Q: What chemical problem does a binder face on this bacterial SRPBCC family protein?

A: The site lies mostly on beta strands, where hydrophobic side chains sit among charged ones. A helical minibinder has to cover the greasy patches without leaving polar groups buried and unpaired. All structures and binding changes here come from computation, not measurement.

Q: The target sequence is: MTDVLIVDEVGCAADRVPELLSAVLKAQPGGEASGYYRLEVPFEELGLPDVGEFSRRVDVRLGTPQSRPVFGSLNELRIPLSWEVPGHAAFPVFEGFLEVTPLAQQRSQLTVAGAYRPPGGPVGAAFDAAIGHRIAEATIRHFLSGLRHAIEARAVS

The 64-residue starting binder is: MSKEEMKEIAREVFKKMSKEEAQKSFVFMKRIAAYNYSNNDFINDFGEAFAEAYIEWLEEKRKR

This is the structural model for those sequences.
């Protein structure tokens, strides 16, 4: 298993993030209460030719937000986050958290932290060492960028 | 050591960091503070000073 830590910022109050995140997930094609989010991973970052129309459909699951203290009186939200891509043994499975830390009244830091693993055991582990890490980071960066964009579009109103 | 002195130390540290280094340091520090919440006043005070300096540093970078 490989640890992953990706950080971004969003122009949104931290306490607004759970409701806006829920709205973003429900707006996805085929959206469900548990969240369904289609990701498109650039194949050039994986060392593969760009085939354009192929994308990875990712079942994103979000747990209950939990508030916890950091830095004295400052609180952050911690949201269990996981996903898998059925039928693709080489695509990473992720388990971790989306952490939402207030930076200002209308700005928060988004942190995705956790671990990824290939589904299906030893074959995936060998593949993971060379390519799987790049897949996981690219997937998380695209997820986080898309989420930031969608949240900010809704928060501006 | 006063909180203002702690904050100035953090400012000097951030001046030498890339944005990615500063972000990772912030995540690391908040996890230390979370583990020691209610158990260590110095860690809480330094963590708050560190966070304030980080937020100021981010605002300065964003204005460019």
């Amino acid at each position: 298993m490989t640890d992953v830590l990706i950080v971004d910022e969003v122009g949104c109050a931290a306490d607004r993030v759970p409701e806006l995140l829920s709205a973003v997930l429900k707006a996805q094609p085929g959206g469900e209460a548990s969240g369904y989010y289609r990701l498109e991973v650039p194949f050039e970052e994986l060392g593969l030719p760009d085939v354009g129309e192929f994308s990875r459909r990712v079942d994103v699951r979000l747990g209950t937000p939990q508030s916890r203290p950091v830095f004295g009186s400052l609180n952050e939200l911690r949201i269990p986050l996981s996903w898998e891509v059925p039928g693709h043994a080489a695509f990473p499975v992720f388990e971790g958290f989306l952490e939402v830390t207030p930076l200002a009244q209308q700005r928060s830091q988004l942190t995705v932290a956790g671990a990824y693993r290939p589904p299906g055991g030893p074959v995936g582990a060998a593949f993971d060492a060379a390519i799987g890490h790049r897949i996981a980071e690219a997937t998380i960066r695209h997820f986080l960028s898309g989420l930031r964009h969608a949240i900010e579009a809704r928060a501006v109103s | 050591m006063s909180k203002e002195e702690m904050k100035e130390i953090a400012r000097e540290v951030f001046k030498k960091m890339s944005k990615e280094e500063a972000q990772k340091s912030f995540v690391f520090m908040k996890r230390i503070a979370a583990y020691n919440y209610s158990n260590n006043d110095f860690i809480n005070d330094f963590g708050e000073a560190f966070a304030e300096a980080y937020i100021e540093w981010l605002e300065e970078k964003r204005k460019r």

In the first trial, is binding preserved with G47Q?

A: Yes, it is predicted to be essentially preserved. Binder G47, in helix 3, only grazes target F71, while glutamine rests against it. Binder V27 and E48 lose contacts with target L5 and G72, perhaps offsetting that gain. Glycine stays.

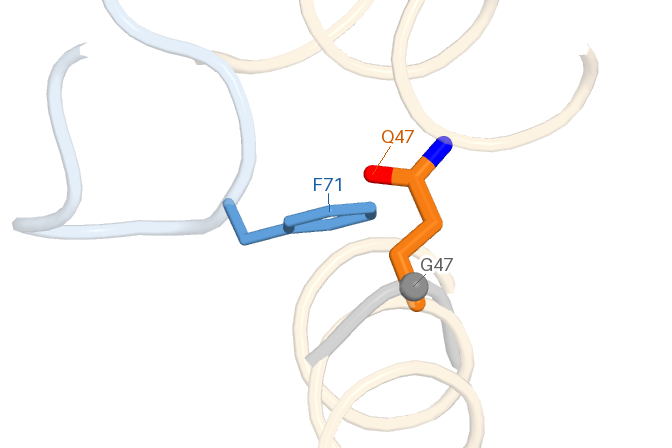
G47Q beside target F71, with the old side chain gray, the new one orange and target residues blue. Throughout, dashed lines are the polar contacts of just the one model drawn; a bond that most other predictions lack is treated as absent in the text.

Q: What would you anticipate from I55V?

A: Essentially no change in predicted binding. Both side chains meet target L103 from helix 3, so isoleucine's extra carbon seems dispensable. The working design stays as it is.

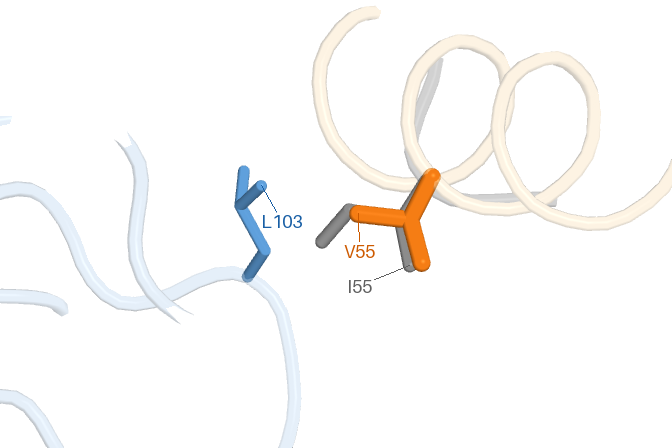
I55V with target L103.

Q: Does R31Y weaken binding?

A: No, it is predicted to strengthen it. Binder R31, in helix 2, forms a salt bridge with target E99. Tyrosine hydrogen-bonds to that glutamate and also lies against it, while binder A34 gains contact with target V70. A ring that both covers surface and donates a hydrogen bond may be worth more than an exposed charge pair. R31Y enters the working design.

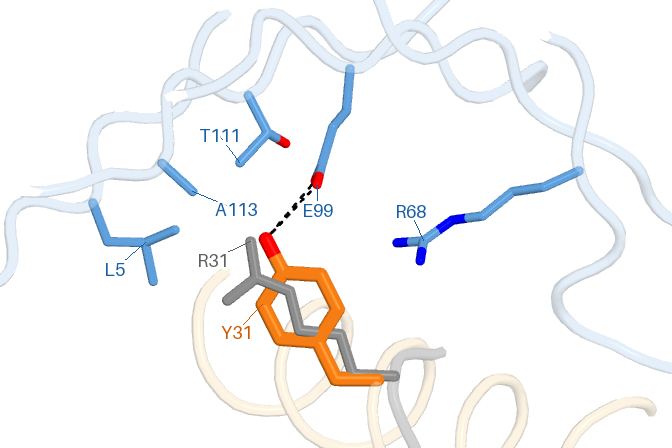
R31Y among target L5, R68, E99, T111 and A113.

Q: Should I worry about Y31W?

A: No, it seems to leave predicted binding alone. Tryptophan, another aromatic donor, keeps the hydrogen bond to target E99 and also reaches L5 and A113. The extra coverage brings no clear benefit, so tyrosine remains.

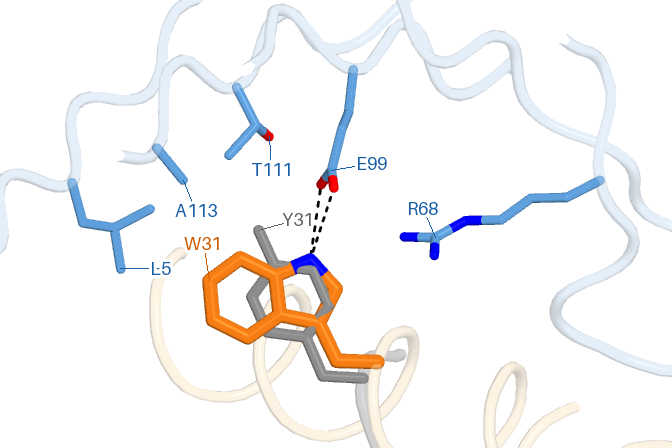
Y31W among target L5, R68, E99, T111 and A113.

Q: Would M29V disrupt binding?

A: No, modelled binding looks undisturbed. Binder M29 touches target F71 from helix 2, and the shorter valine has no consistent partner, suggesting that this contact matters little. The replacement is not adopted.

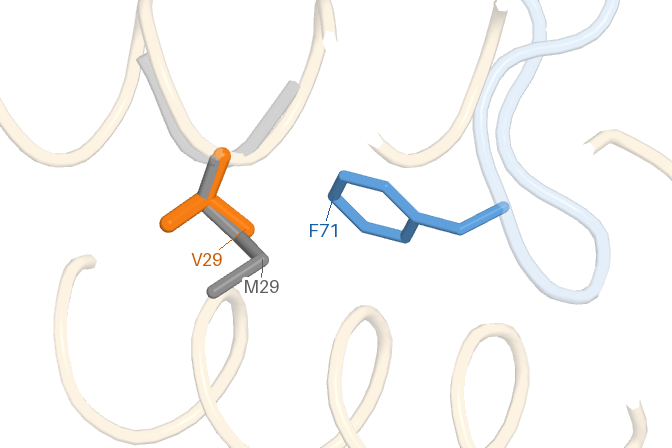
M29V near target F71.

Q: Is binding preserved in the A51Y trial?

A: Preserved and greatly improved, in the prediction. Alanine, in helix 3, contacts only target F71. Tyrosine extends to L74 and P102 and hydrogen-bonds to the P102 backbone, so it probably fills vacant hydrophobic space while satisfying its hydroxyl. Helix 2 also changes partners: binder F26, M29 and K30 leave target F71, while A33 and Y37 meet target V70, and A34 meets R68. A51Y is carried forward.

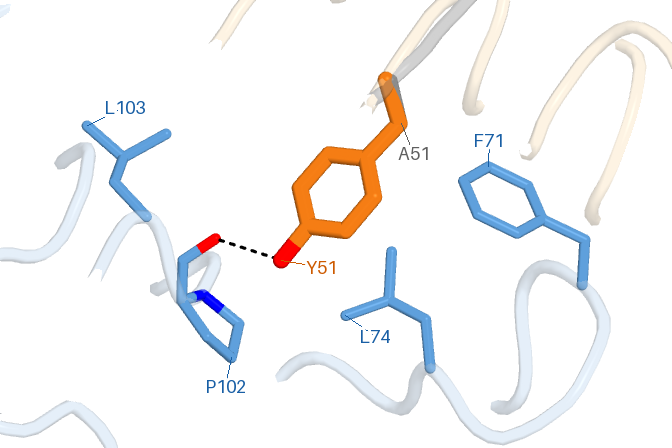
A51Y with target F71, L74, P102 and L103.

Q: What outcome would you expect for Y31I?

A: A steep decline in predicted binding. Binder Y31 lies against target R68 and E99 and hydrogen-bonds to E99, whereas isoleucine holds no lasting contact. Binder F26 and Y54 also stop resting against target Q109. Isoleucine probably lacks the reach and the donor that arginine, tyrosine and tryptophan all offer. Y31 stays.

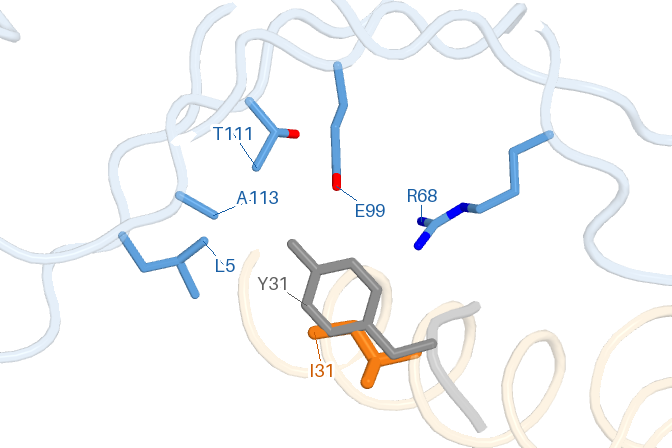
Y31I among target L5, R68, E99, T111 and A113.

Q: Do A33G, A34I and W57Y together weaken binding?

A: No, the prediction is stronger binding. In helix 2, glycine loosens position 33's contact with target V70 and F71. Isoleucine at 34 keeps R68, adds V70 and makes a backbone-to-backbone hydrogen bond with V70. Binder E48 gains contact with target G72 and a hydrogen bond to the S73 backbone, while position 57, in helix 3, remains outside the interface. A closer fit along this strand and loop may explain the gain, but no single replacement can take credit. All three join the working design.

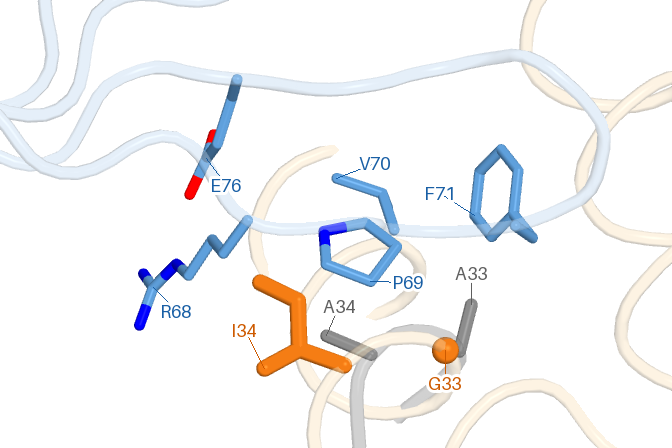
A34I and A33G beside target R68, P69, V70, F71 and E76.

Q: Should I worry about combining Q23M, G47D and Y51Q?

A: Yes, binding is predicted to worsen sharply. Beforehand, binder Q23 in helix 2 touches target V7, G47 skims F71, and Y51 engages F71, L74 and the P102 backbone. The variant cannot be placed reliably, so its contacts are unknown. Losing the ring at 51 is a plausible cause, though the other replacements may contribute. None is kept.

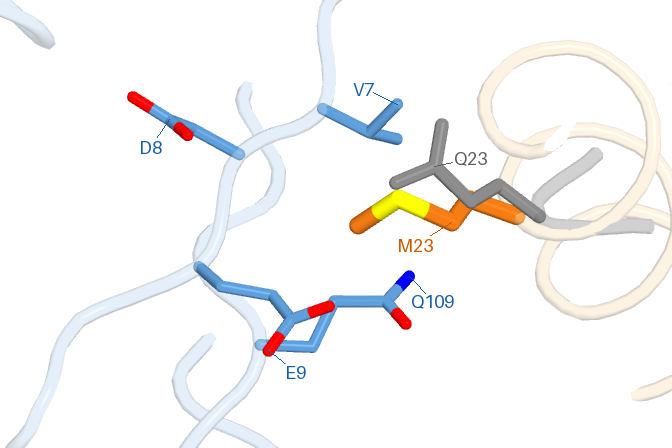
Q23M with target V7, D8, E9 and Q109.

Q: Would V13L, S18T and Y35A disrupt binding?

A: No, computed binding is about the same. These binder positions lie in helix 1, a loop and helix 2, respectively, and none engages the target consistently before or after. The working design is unchanged.

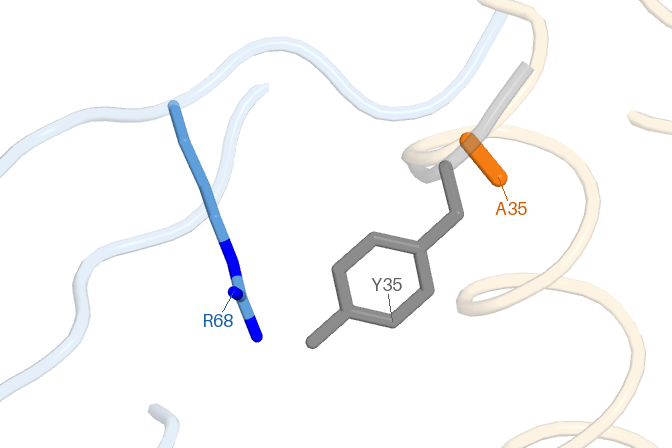
Y35A near target R68.

Q: Does binding survive a trial of F26M, Y54L and L58I?

A: It is predicted to fall a long way. Methionine at 26 trades target T101 and Q109 for F71. In helix 3, leucine at 54 loses tyrosine's contact with target L103 and its hydrogen bond to Q109, while isoleucine at 58 keeps L103 but loses E9. Binder Q23 gains hydrogen bonds to target E9 and Q109, but I34 loses its backbone bond to target V70. Removing both rings may unsettle the fit, although the effects cannot be separated. The set is dropped.

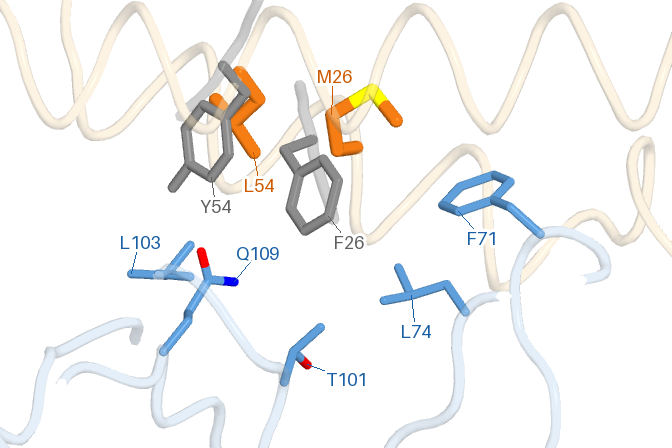
F26M and Y54L with target F71, L74, T101, L103 and Q109.

Q: What would you anticipate from K30R?

A: A decline in predicted binding. From helix 2, both residues form salt bridges with target E76 and E99 and sit near the like-charged R68. Arginine no longer nestles against E76, but touches V70 and T101 and hydrogen-bonds to T101 and T111. The contacts do not readily explain the decline; perhaps the bulkier tip fits less comfortably. Lysine stays.

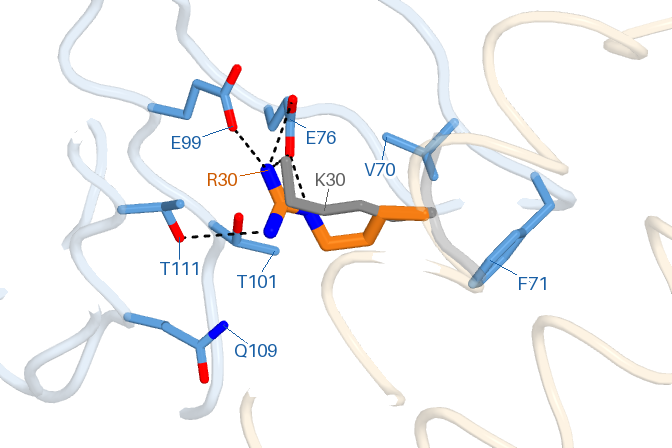
K30R among target V70, F71, E76, E99, T101, Q109 and T111.

Q: Does M29V weaken binding in the present working design?

A: No, predicted binding again looks unaffected. Here methionine and valine both touch target F71, and binder R62 gains a salt bridge with target E9 without evident benefit. Methionine is retained.

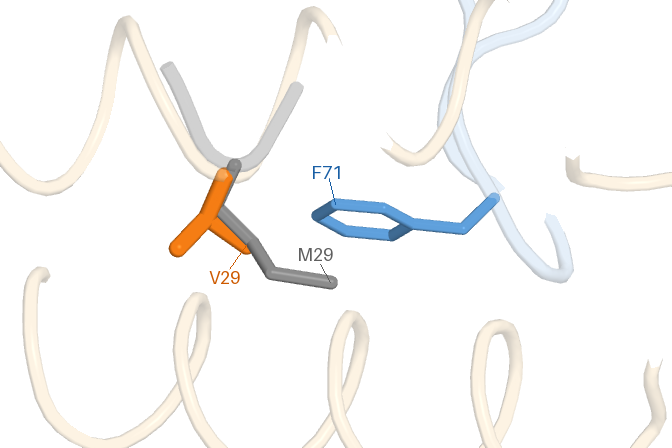
M29V beside target F71.

Q: Is there reason to worry about Y31F, Y51I and R62F?

A: Yes, binding is predicted to be much worse. Phenylalanine at 31, lacking the hydroxyl, loses target E99. Isoleucine at 51 keeps target F71 and L74 but cannot hydrogen-bond to P102. At the end of helix 3, phenylalanine at 62 gives up arginine's like-charge contact with target R107 and finds no other partner. Binder K19 also loses its salt bridge with target E9. The missing hydroxyls are likely contributors, though neither is tested alone. The set is discarded.

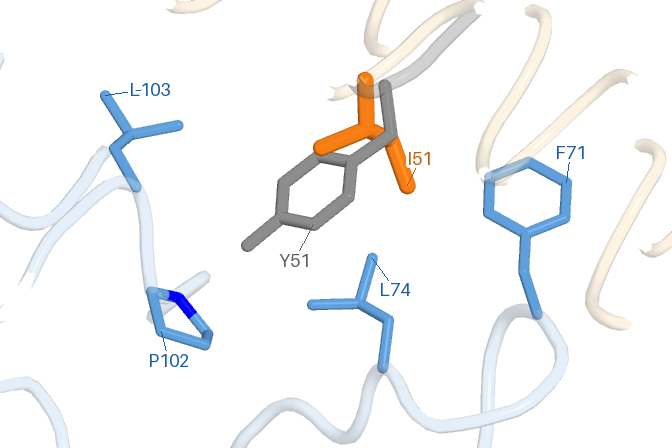
Y51I with target F71, L74, P102 and L103.

Q: Would F26N disrupt binding?

A: Yes, the predicted disruption is severe. Binder F26, in helix 2, lies against target T101 and Q109, and with asparagine no dependable bound arrangement emerges. A small polar amide probably cannot replace the ring's hydrophobic bulk, whether at the interface or within the binder's fold. F26 stays.

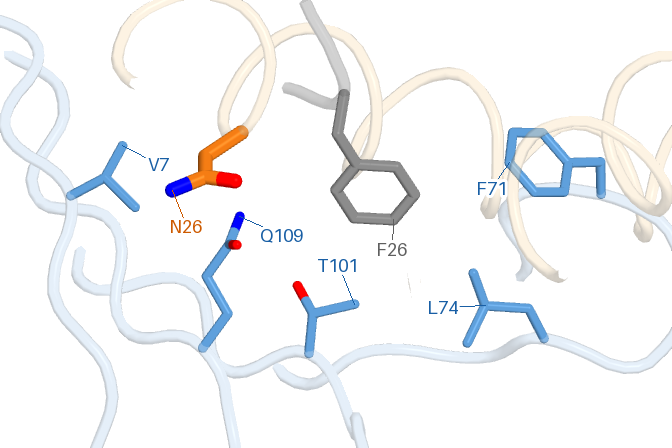
F26N laid onto the working design's pose, with target V7, F71, L74, T101 and Q109.

Q: Is binding preserved with F26W, F28L and Y54L?

A: No, it is predicted to be reduced. Tryptophan at 26 keeps target T101 and exchanges Q109 for V70, F71 and L74. Leucine at 28, in helix 2, gives that position a contact with target L5. Leucine at 54 again loses L103 and the Q109 hydrogen bond, and binder I34 and N44 lose their bonds to the backbones of target V70 and G72. Y54L is a suspect in both trials containing it, but each also alters F26. None is adopted.

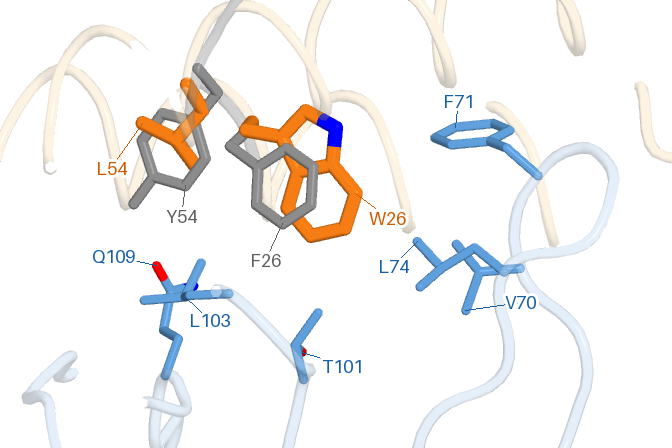
F26W and Y54L with target V70, F71, L74, T101, L103 and Q109.

Q: Which design is best overall?

A: The one carrying R31Y, A33G, A34I, A51Y and W57Y. It is predicted to bind far better than the start, with a confidently modelled interface.

Its sequence is: MSKEEMKEIAREVFKKMSKEEAQKSFVFMKYIGIYNYSNNDFINDFGEAFYEAYIEYLEEKRKR

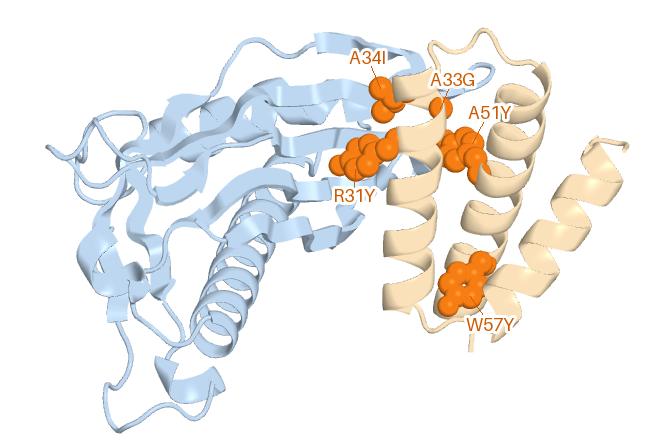
The final complex, with the target pale blue, the binder pale orange and side chains that differ from the start as orange spheres.

Q: What does this target want from a binder?

A: The predictions favor aromatic side chains that also satisfy polar partners: tyrosine at binder position 51, covering target F71 and L74 and bonding to the P102 backbone, and tyrosine or tryptophan at 31, bonding to target E99. They favor keeping binder F26 over target T101 and Q109, and K30 paired with target E76 and E99. Binder Y54 against target L103 and Q109, and I34 along target R68 and V70, also look useful, though that evidence comes from combined replacements.

Binder positions 29, 47 and 55 tolerate the single replacements tried. The predictions argue against isoleucine at 31, asparagine at 26 and arginine at 30, and more tentatively against removing the tyrosines at 51 and 54. Extra contacts alone do not ensure better predicted binding; the favored side chains appear to match both the shape and the hydrogen-bonding needs of their patch.